The target here is 50S ribosomal protein L30 from a bacterium, a protein of the large ribosomal subunit. The binder is a nanobody of 122 residues, and it meets its target through three loops, CDR1, CDR2 and CDR3. Residues are numbered sequentially along each chain as shown, so the nanobody numbers don't follow an antibody scheme.

Target sequence: MLRIELFRSVIGQHPRNRKTVAALGLRKPHHVLEKEDTPSIRGMIHNVAHMLIVTDLTSGEVIVDARKIKRRTLTRDHKPPETH

Starting nanobody: QVQLQESGGGLVQAGDSLRLSCTTSGSTSDIFTRGWFRQAPGEEREFGASISRDGDTKYADSVKGRFTISRDNAKNTVYLQMNSLKAEDTAVYYCAASLYYIVRSSSWYAYWGQGTQVTVSS

Here is the predicted structure of the unmutated complex.
Amino acid sequence: MLRIELFRSVIGQHPRNRKTVAALGLRKPHHVLEKEDTPSIRGMIHNVAHMLIVTDLTSGEVIVDARKIKRRTLTRDHKPPETH
Amino acid sequence: QVQLQESGGGLVQAGDSLRLSCTTSGSTSDIFTRGWFRQAPGEEREFGASISRDGDTKYADSVKGRFTISRDNAKNTVYLQMNSLKAEDTAVYYCAASLYYIVRSSSWYAYWGQGTQVTVSS
């Protein structure tokens, strides 16, 4: 079980990202829901990780925190990420 | 697309120290966390230590205070410094990488090395 919170508004996001957020069932900032830990759910989380706070309820660990992720959607395909 | 290569394993005496290295190559831009797991014969693979790109670390209680994870970003390498080794530390040590935050559960690690043997004699 995963606890998923939408941290950022979908406004201004790429249409694919808005569609992924909607597919997770998230509609507005601070909306929270629980999902089973499946490969499909993990794939969606990965694609929009910059917008989410996700907690693994089995361990209590935060596995995604949008507050700590660099804005990679603004730098697609131009150069290697400079995150290290 | 991501390849991990462990090195530094070997045979040591109880009380000794050993330093493992893990070099990452390939498409590393999405990797957020690297870690070490270990597996003794007949046991499940268990979490040892992990470090995030932001420098956050986690340790299993069994190694806390004795093991230190660190990194060298210029070399794309993480290290596991193992001090005060005990016979129960004998295991194959695996380097692993995750797209997610620093976590203990192996199910969140997508990439794995082939492992390096550490054997601690009494």
């Amino acid at each position: 079980m995963l606890r998923i919170e939408l941290f950022r508004s979908v406004i201004g996001q790429h249409p694919r990202n808005r569609k992924t957020v909607a597919a997770l069932g998230l509609r507005k900032p601070h909306h929270v829901l629980e999902k089973e830990d499946t490969p499909s759910i993990r794939g969606m989380i990965h694609n929009v990780a910059h917008m989410l706070i996700v907690t693994d309820l089995t361990s209590g660990e935060v596995i995604v925190d949008a507050r700590k992720i660099k804005r990679r959607t603004l730098t697609r395909d131009h150069k290697p990420p400079e995150t290290h | 697309q991501v390849q991990l290569q462990e090195s530094g394993g070997g045979l040591v005496q109880a009380g000794d120290s050993l330093r493992l290295s893990c070099t990452t190559s390939g498409s590393t831009s999405d990797i957020f966390t690297r870690g070490w797991f270990r597996q003794a014969p007949g046991e499940e693979r268990e979490f040892g230590a992990s470090i995030s790109r932001d420098g956050d670390t986690k340790y299993a209680d069994s190694v806390k205070g004795r093991f230190t994870i660190s990194r060298d970003n210029a070399k794309n390498t993480v290290y596991l410094q193992m001090n005060s080794l005990k016979a129960e530390d004998t295991a194959v040590y695996y380097c692993a990488a995750s797209l997610y935050y620093i976590v203990r559960s192996s199910s969140w690690y997508a990439y794995w090395g082939q492992g390096t043997q550490v054997t601690v004699s009494s």

How does the starting design sit? The model can't say with any confidence: it finds no placement on L30 worth trusting, so no starting contact can be described. Nothing below is measured. The structures, and every effect on binding, come from a structure prediction model and its scoring of the interface. Whether any of these designs really binds is unknown.

Each design changes one or two residues of the best version so far, which I call the reference.

### Design 1: V103T

V103T, in CDR3, performs on par with the reference in silico, so the starting design stays the reference. The mutation swaps a greasy side chain for one of similar size that carries a hydroxyl. Neither version gets a trustworthy placement, so there are no contacts with which to judge the exchange.

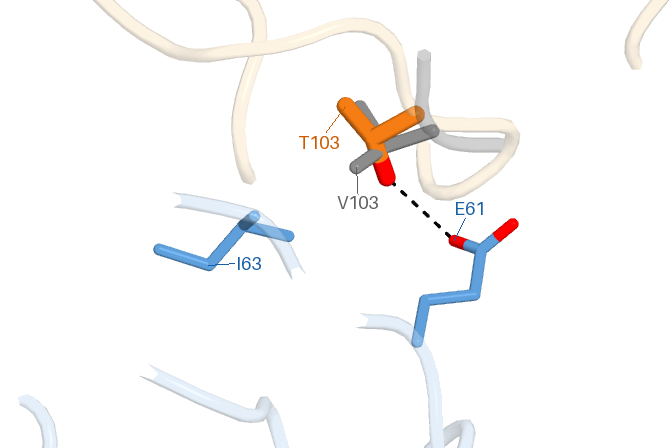
Close-up of V103T, with the old side chain in gray, the new one in orange and target residues Glu61 and Ile63 in blue. In every panel, a dashed line is a polar contact in that particular model; a bond that most other predictions lack is treated as absent in the text.

### Design 2: L99I and R104K

L99I and R104K, both in CDR3, together come out level with the reference in silico, and the reference is unchanged. Both are conservative: Leu99 keeps its greasy character as Ile, and Arg104 keeps its positive charge as Lys. The placement remains uncertain before and after, so the contacts again explain nothing.

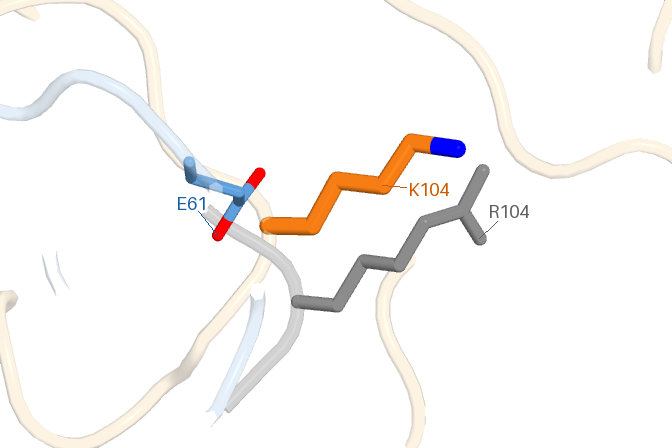
Close-up of R104K, with target residue Glu61 drawn.

### Design 3: T33S

T33S, in CDR1, outperforms the reference in silico and becomes the new reference. It trims one methyl group and keeps the hydroxyl. The model now settles on a pose, with CDR3 lying against the target. Ser33 itself makes no lasting contact with L30, so the contacts don't show why this small change helps.

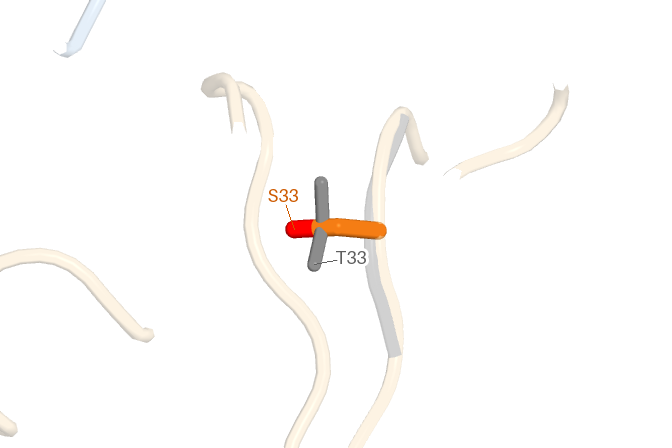
Close-up of T33S, with the old binder laid onto the new pose and no target residue near enough to be drawn.

### Design 4: R53L and S107A

R53L in CDR2 and S107A in CDR3, made together, leave predicted performance about where it was, and the T33S design remains the reference. Arg53 has no steady partner on the target, and neither does Leu53. Residue 107 hydrogen-bonds to the target's Arg42 through its own backbone, and Ala107 keeps that bond. That probably explains why losing the serine hydroxyl costs so little here. The binder's Trp108 also picks up a contact with the target's Asp37, without a visible gain in rank.

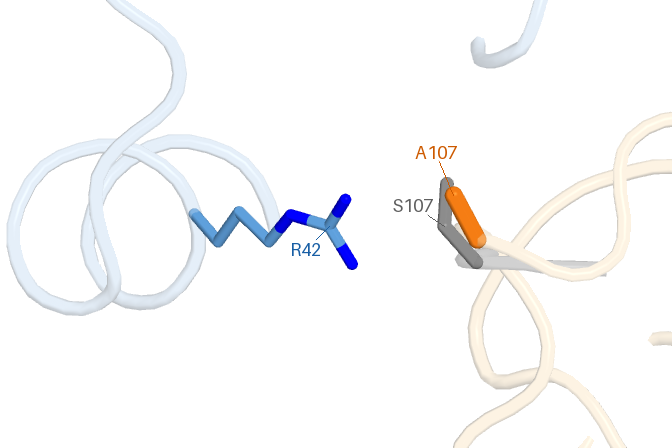
Close-up of S107A, with target residue Arg42 drawn.

### Design 5: W108Y

W108Y, in CDR3, neither outperforms nor underperforms the reference in silico, so Trp108 stays. In the reference, Trp108 lies against the target's Leu2, Arg42, Asp56 and Ile63 and hydrogen-bonds to Asp56. Tyr108 gives up Leu2 but keeps the other contacts and the hydrogen bond. Nearby, the binder's Tyr100 trades its hydrogen bond to the backbone of Arg42 for packing against that residue, and Tyr101 loses its packing on Ile63. A likely reading is that Tyr, also aromatic and able to hydrogen-bond, replaces most of what Trp does.

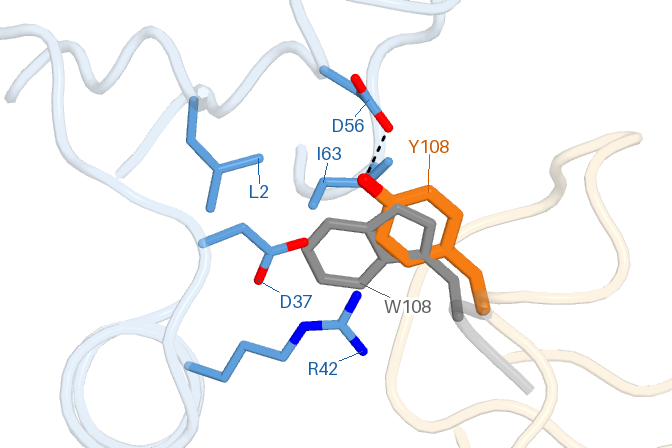
Close-up of W108Y, with target residues Leu2, Asp37, Arg42, Asp56 and Ile63 drawn.

### Design 6: Y100F and Y101D

Y100F and Y101D, neighbors in CDR3, together outperform the reference in silico, and both are carried forward. Tyr100 hydrogen-bonds to the backbone of the target's Arg42 and packs on Ile63 and Val64. Phe100 gives up the hydrogen bond but packs on Arg42, His46, Ile63 and Val64. Tyr101 packs on Ile63 and Lys68, while Asp101 still touches Ile63 and forms a salt bridge with Lys68. The backbone pairing between residue 101 and Ile63 survives. The new charge pair may contribute, but this design can't divide the credit between the two mutations.

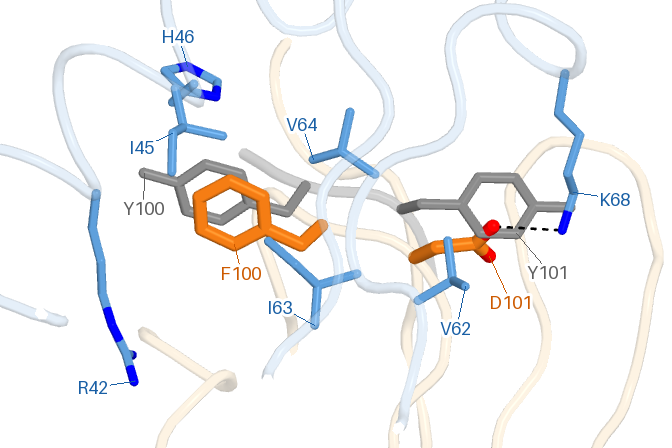
Close-up of Y100F and Y101D, with target residues Arg42, Ile45, His46, Val62, Ile63, Val64 and Lys68 drawn.

### Design 7: L99Q and V103E

L99Q and V103E, both in CDR3, far underperform the reference in silico, and neither is kept. In the reference, Leu99 packs on the target's His46, and Val103 on Glu61 and Ile63. With both changed, the model loses its confident placement. An acidic side chain at 103 would sit near the acidic Glu61, a plausible source of repulsion, though the polar Gln99 could share the blame.

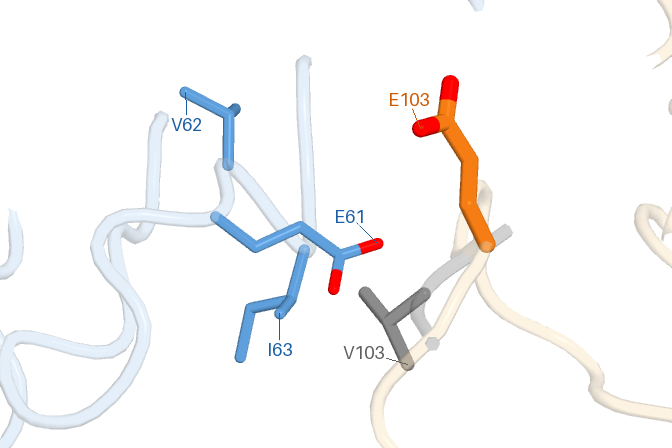
Close-up of V103E, with target residues Glu61, Val62 and Ile63 drawn.

### Design 8: W108K

W108K far underperforms the reference in silico, and Trp108 stays. The reference Trp packs against the target's Leu2, Arg42, Asp56 and Ile63, with a hydrogen bond to Asp56. With Lys108 no dependable pose remains. Lys could in principle pair with the acidic Asp56, but it lacks an aromatic face and brings a positive charge close to Arg42, which probably suits this spot poorly.

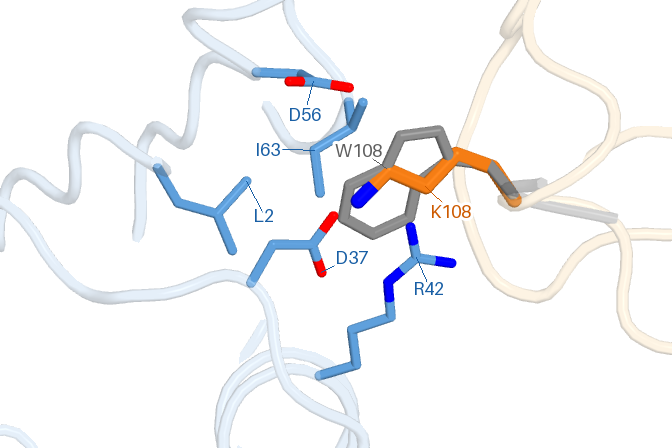
Close-up of W108K, with the variant laid onto the earlier design's pose and target residues Leu2, Asp37, Arg42, Asp56 and Ile63 drawn.

### Design 9: F100I

F100I, in CDR3, far underperforms the reference in silico, so Phe100 is retained. Phe100 packs across the target's Arg42, His46, Ile63 and Val64. Ile is greasy too, yet the predicted placement falls apart. This suggests that greasiness alone isn't enough here, and that the flat aromatic ring matters.

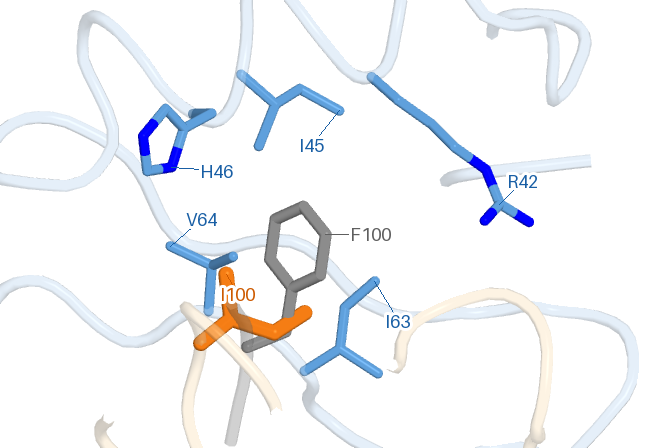
Close-up of F100I, with target residues Arg42, Ile45, His46, Ile63 and Val64 drawn.

### Design 10: S29E and V103Y

S29E in CDR1 and V103Y in CDR3, tried as a pair, far underperform the reference in silico, and both are dropped. Ser29 only grazes the target's Lys79, whereas Val103 packs on Glu61 and Ile63. The pair leaves the model without a reliable pose. The bulk of Tyr at 103 may be hard to fit, but the design doesn't separate the two mutations.

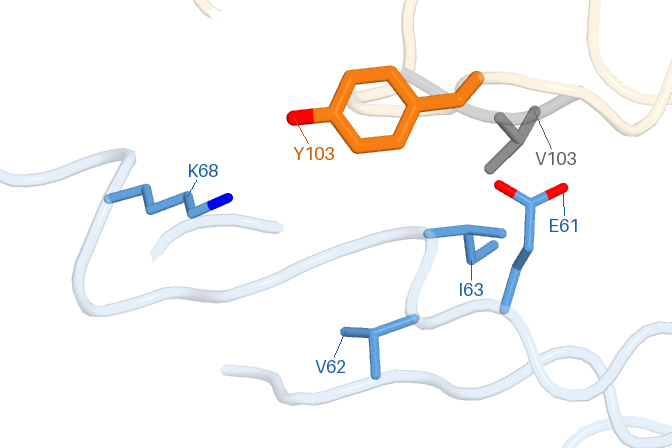
Close-up of V103Y, with target residues Glu61, Val62, Ile63 and Lys68 drawn.

### Design 11: V103T

V103T, the same mutation as in the first design but on a changed background, far outperforms the reference in silico and becomes the new reference. Val103 packs on the target's Glu61 and Ile63. Thr103 still packs on Ile63 and now hydrogen-bonds to Glu61. The binder's Phe32, in CDR1, also gains a contact with Ile69. The likely advantage is that Thr stays small while offering a polar group to Glu61.

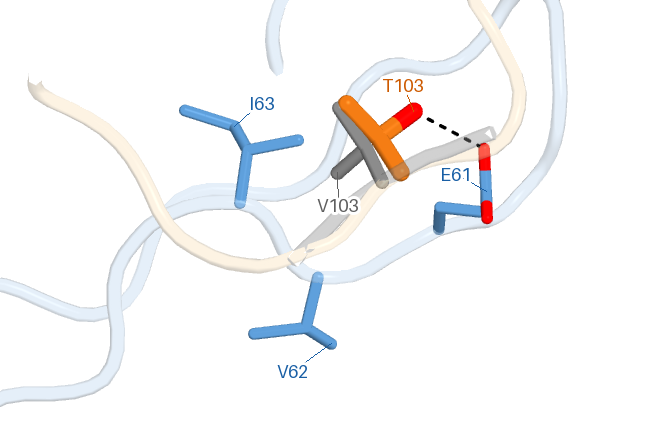
Close-up of V103T, with target residues Glu61, Val62 and Ile63 drawn.

### Design 12: D54S and F100L

D54S in CDR2 and F100L in CDR3 together far underperform the reference in silico, and the reference stands. Asp54 forms a salt bridge with the target's Lys68, which Ser, being uncharged, cannot form. Phe100 packs on Arg42, His46, Ile63 and Val64, and Leu has no ring to offer them. Confidence in the pose is gone, and either loss, or both, could be responsible.

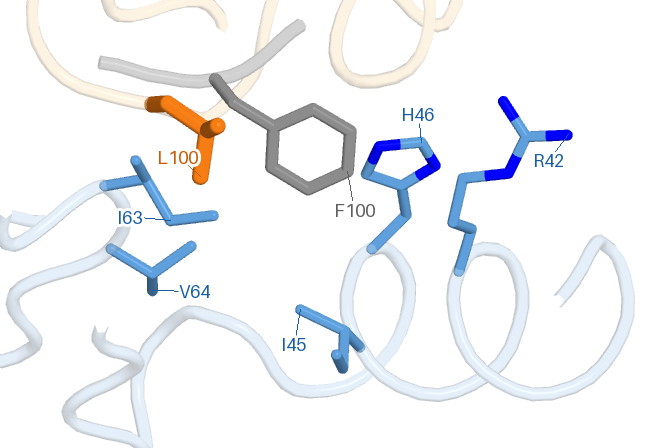
Close-up of F100L, with target residues Arg42, Ile45, His46, Ile63 and Val64 drawn.

### Design 13: W108I

W108I far underperforms the reference in silico, and it is not carried forward. Trp108 is still packed on the target's Leu2, Arg42, Asp56 and Ile63 and hydrogen-bonded to Asp56. Ile108 leaves no placement to rely on. Ile is greasy but has neither a ring nor a hydrogen-bonding group, which probably makes it a poor stand-in.

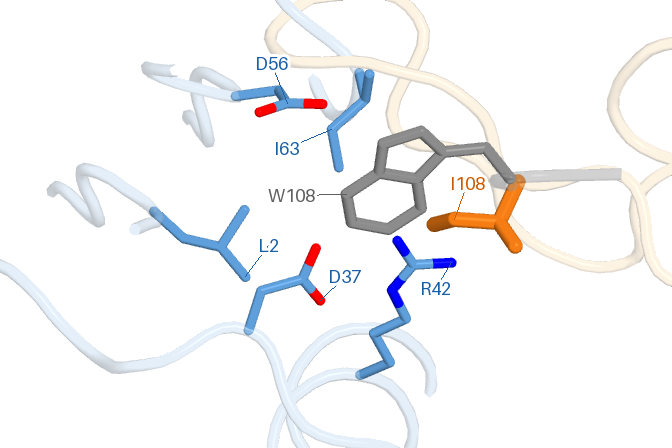
Close-up of W108I, with the variant laid onto the earlier design's pose and target residues Leu2, Asp37, Arg42, Asp56 and Ile63 drawn.

### Design 14: D30Y

D30Y, in CDR1, underperforms the reference in silico, so Asp30 stays. Asp30 rests against the target's His46. Tyr30 instead packs on Pro80 and Pro81, and the whole pose shifts, with the binder's Arg53 now touching Thr73. The large aromatic side chain apparently finds new partners at the expense of the better-ranked arrangement.

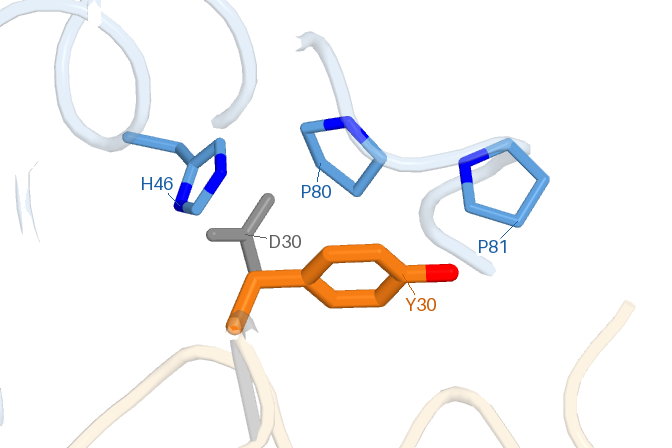
Close-up of D30Y, with the old binder laid onto the new pose and target residues His46, Pro80 and Pro81 drawn.

### Design 15: D30Q and D54Y

D30Q in CDR1 and D54Y in CDR2 together roughly equal the reference in silico, and the reference doesn't change. Gln30 keeps the contact with the target's His46 and adds a hydrogen bond to it. Tyr54 loses the salt bridge with Lys68 but still packs on that residue. The binder's Phe32 lets go of Ile69. Gains and losses may simply offset each other.

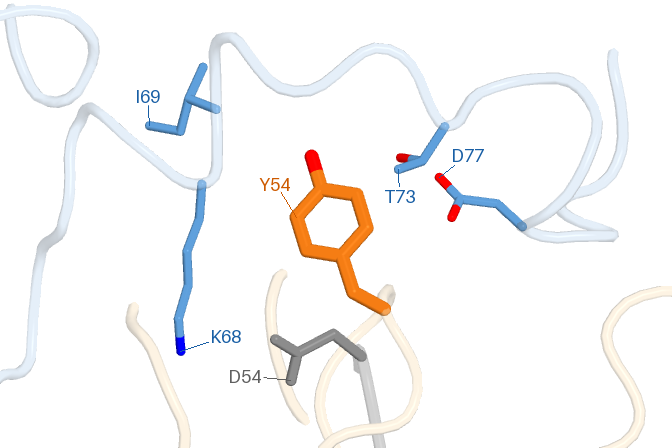
Close-up of D54Y, with target residues Lys68, Ile69, Thr73 and Asp77 drawn.

### Design 16: D101Y

D101Y, in CDR3, far underperforms the reference in silico, and Asp101 is kept. This restores the starting residue at that position alone. Tyr101 preserves the backbone pairing with the target's Ile63 and packs on Ile63 and Lys68, but the salt bridge between Asp101 and Lys68 disappears. Losing that charge pair is the likeliest reason for the drop.

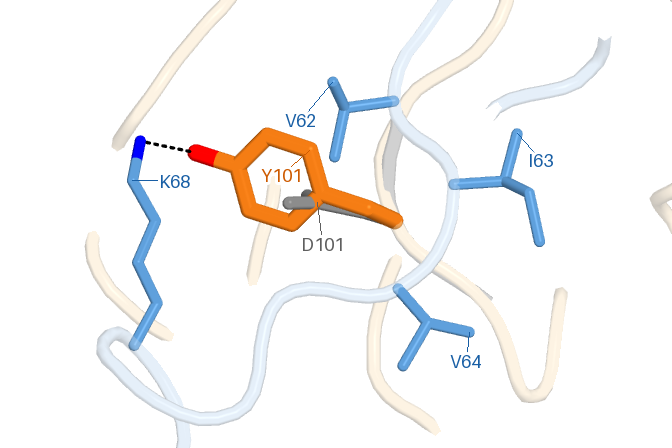
Close-up of D101Y, with target residues Val62, Ile63, Val64 and Lys68 drawn.

### Design 17: W108R

W108R far underperforms the reference in silico, leaving Trp108 in place. The contacts at stake are again those with the target's Leu2, Arg42, Asp56 and Ile63, including the hydrogen bond to Asp56. Arg108 yields no credible pose. As with Lys, a positive charge near Arg42 and the loss of the aromatic ring probably outweigh any attraction to Asp56.

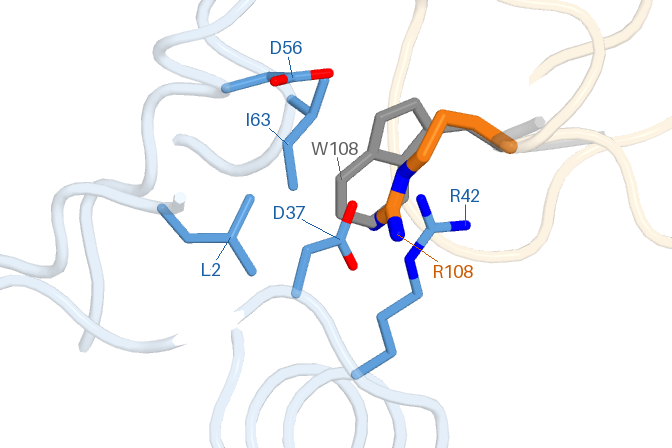
Close-up of W108R, with the variant laid onto the earlier design's pose and target residues Leu2, Asp37, Arg42, Asp56 and Ile63 drawn.

### Design 18: D30Q and K58R

D30Q in CDR1 and K58R in CDR2, combined, underperform the reference in silico and are set aside. Gln30 still packs on the target's His46, and Arg58 keeps the salt bridge that Lys58 makes with Glu61. The listed contacts are therefore essentially intact, and they don't explain the decline or say which mutation causes it.

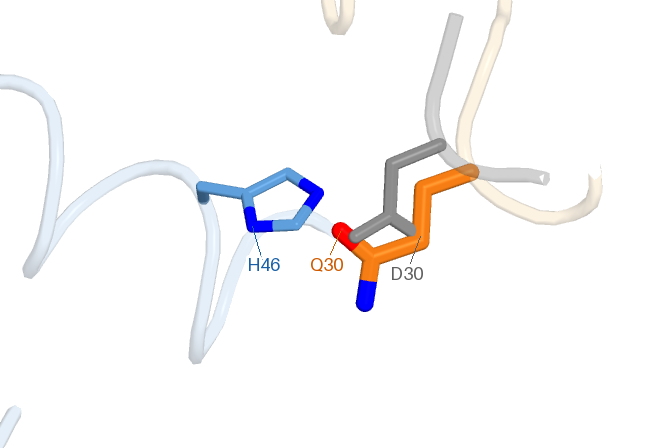
Close-up of D30Q, with target residue His46 drawn.

### Design 19: D30N and D101E

D30N in CDR1 and D101E in CDR3 together far underperform the reference in silico, so the reference holds. Asn30 keeps its contact with the target's His46. Glu101 keeps the backbone pairing and packing with Ile63 and the salt bridge with Lys68. Around them, though, the binder's Phe32 loses Ile69, Phe100 loses Arg42, and Thr103 loses its packing on Ile63. The longer acid at 101 may disturb its neighbors, but D30N can't be ruled out.

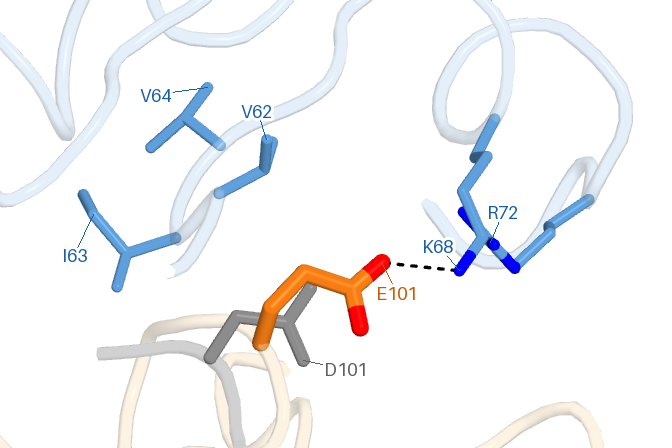
Close-up of D101E, with target residues Val62, Ile63, Val64, Lys68 and Arg72 drawn.

### Where this ends up

The best design overall is the one from Design 11, which carries T33S, Y100F, Y101D and V103T. It far outperforms the starting nanobody in silico, and its predicted pose is confident.

Final nanobody: QVQLQESGGGLVQAGDSLRLSCTTSGSTSDIFSRGWFRQAPGEEREFGASISRDGDTKYADSVKGRFTISRDNAKNTVYLQMNSLKAEDTAVYYCAASLFDITRSSSWYAYWGQGTQVTVSS

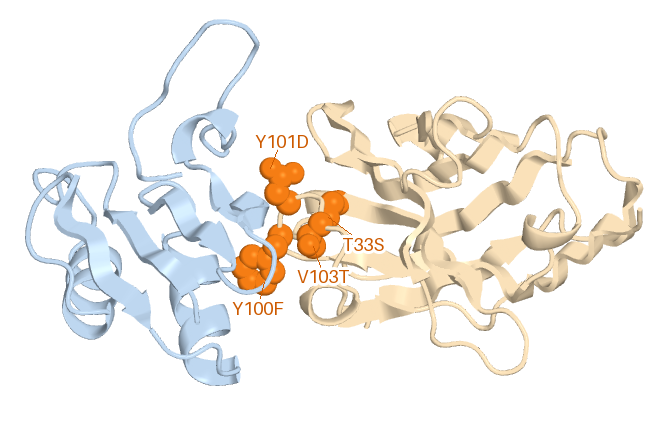
The whole final complex, with the target in pale blue, the binder in pale orange and the side chains that differ from the start as orange spheres.

### What L30 wants from a binder

The predictions favor a CDR3 that lies along the target's Glu61 to Val64 strand and reaches over to Arg42 and His46. Position 108 wants an aromatic side chain that can also hydrogen-bond: Trp and Tyr rank alike, while Lys, Arg and Ile all fail badly. Position 100 also appears to need a ring, since Ile fails alone and Leu fails alongside D54S.

Position 101 favors Asp opposite the target's Lys68. Tyr is much worse there, and Glu does badly in a pair that leaves its own share uncertain. Position 103 favors a small side chain with a hydroxyl, close to Glu61 and Ile63. Glu and Tyr both appear in failed pairs, so avoiding acid or bulk there is sensible but not proven. The benefit of Thr shows only once the pose is settled.

Around this core, charge pairs support the predicted interface: the binder's Asp54 and Asp56 with the target's Lys68, and its Lys58 and Arg104 with Glu61. They needn't all be essential, since D54Y is tolerated alongside D30Q. At position 30, Tyr is disfavored, while Gln gives mixed results depending on its partner mutation. Finally, T33S is a reminder that a residue with no lasting target contact can still change the prediction, for reasons the contacts don't reveal.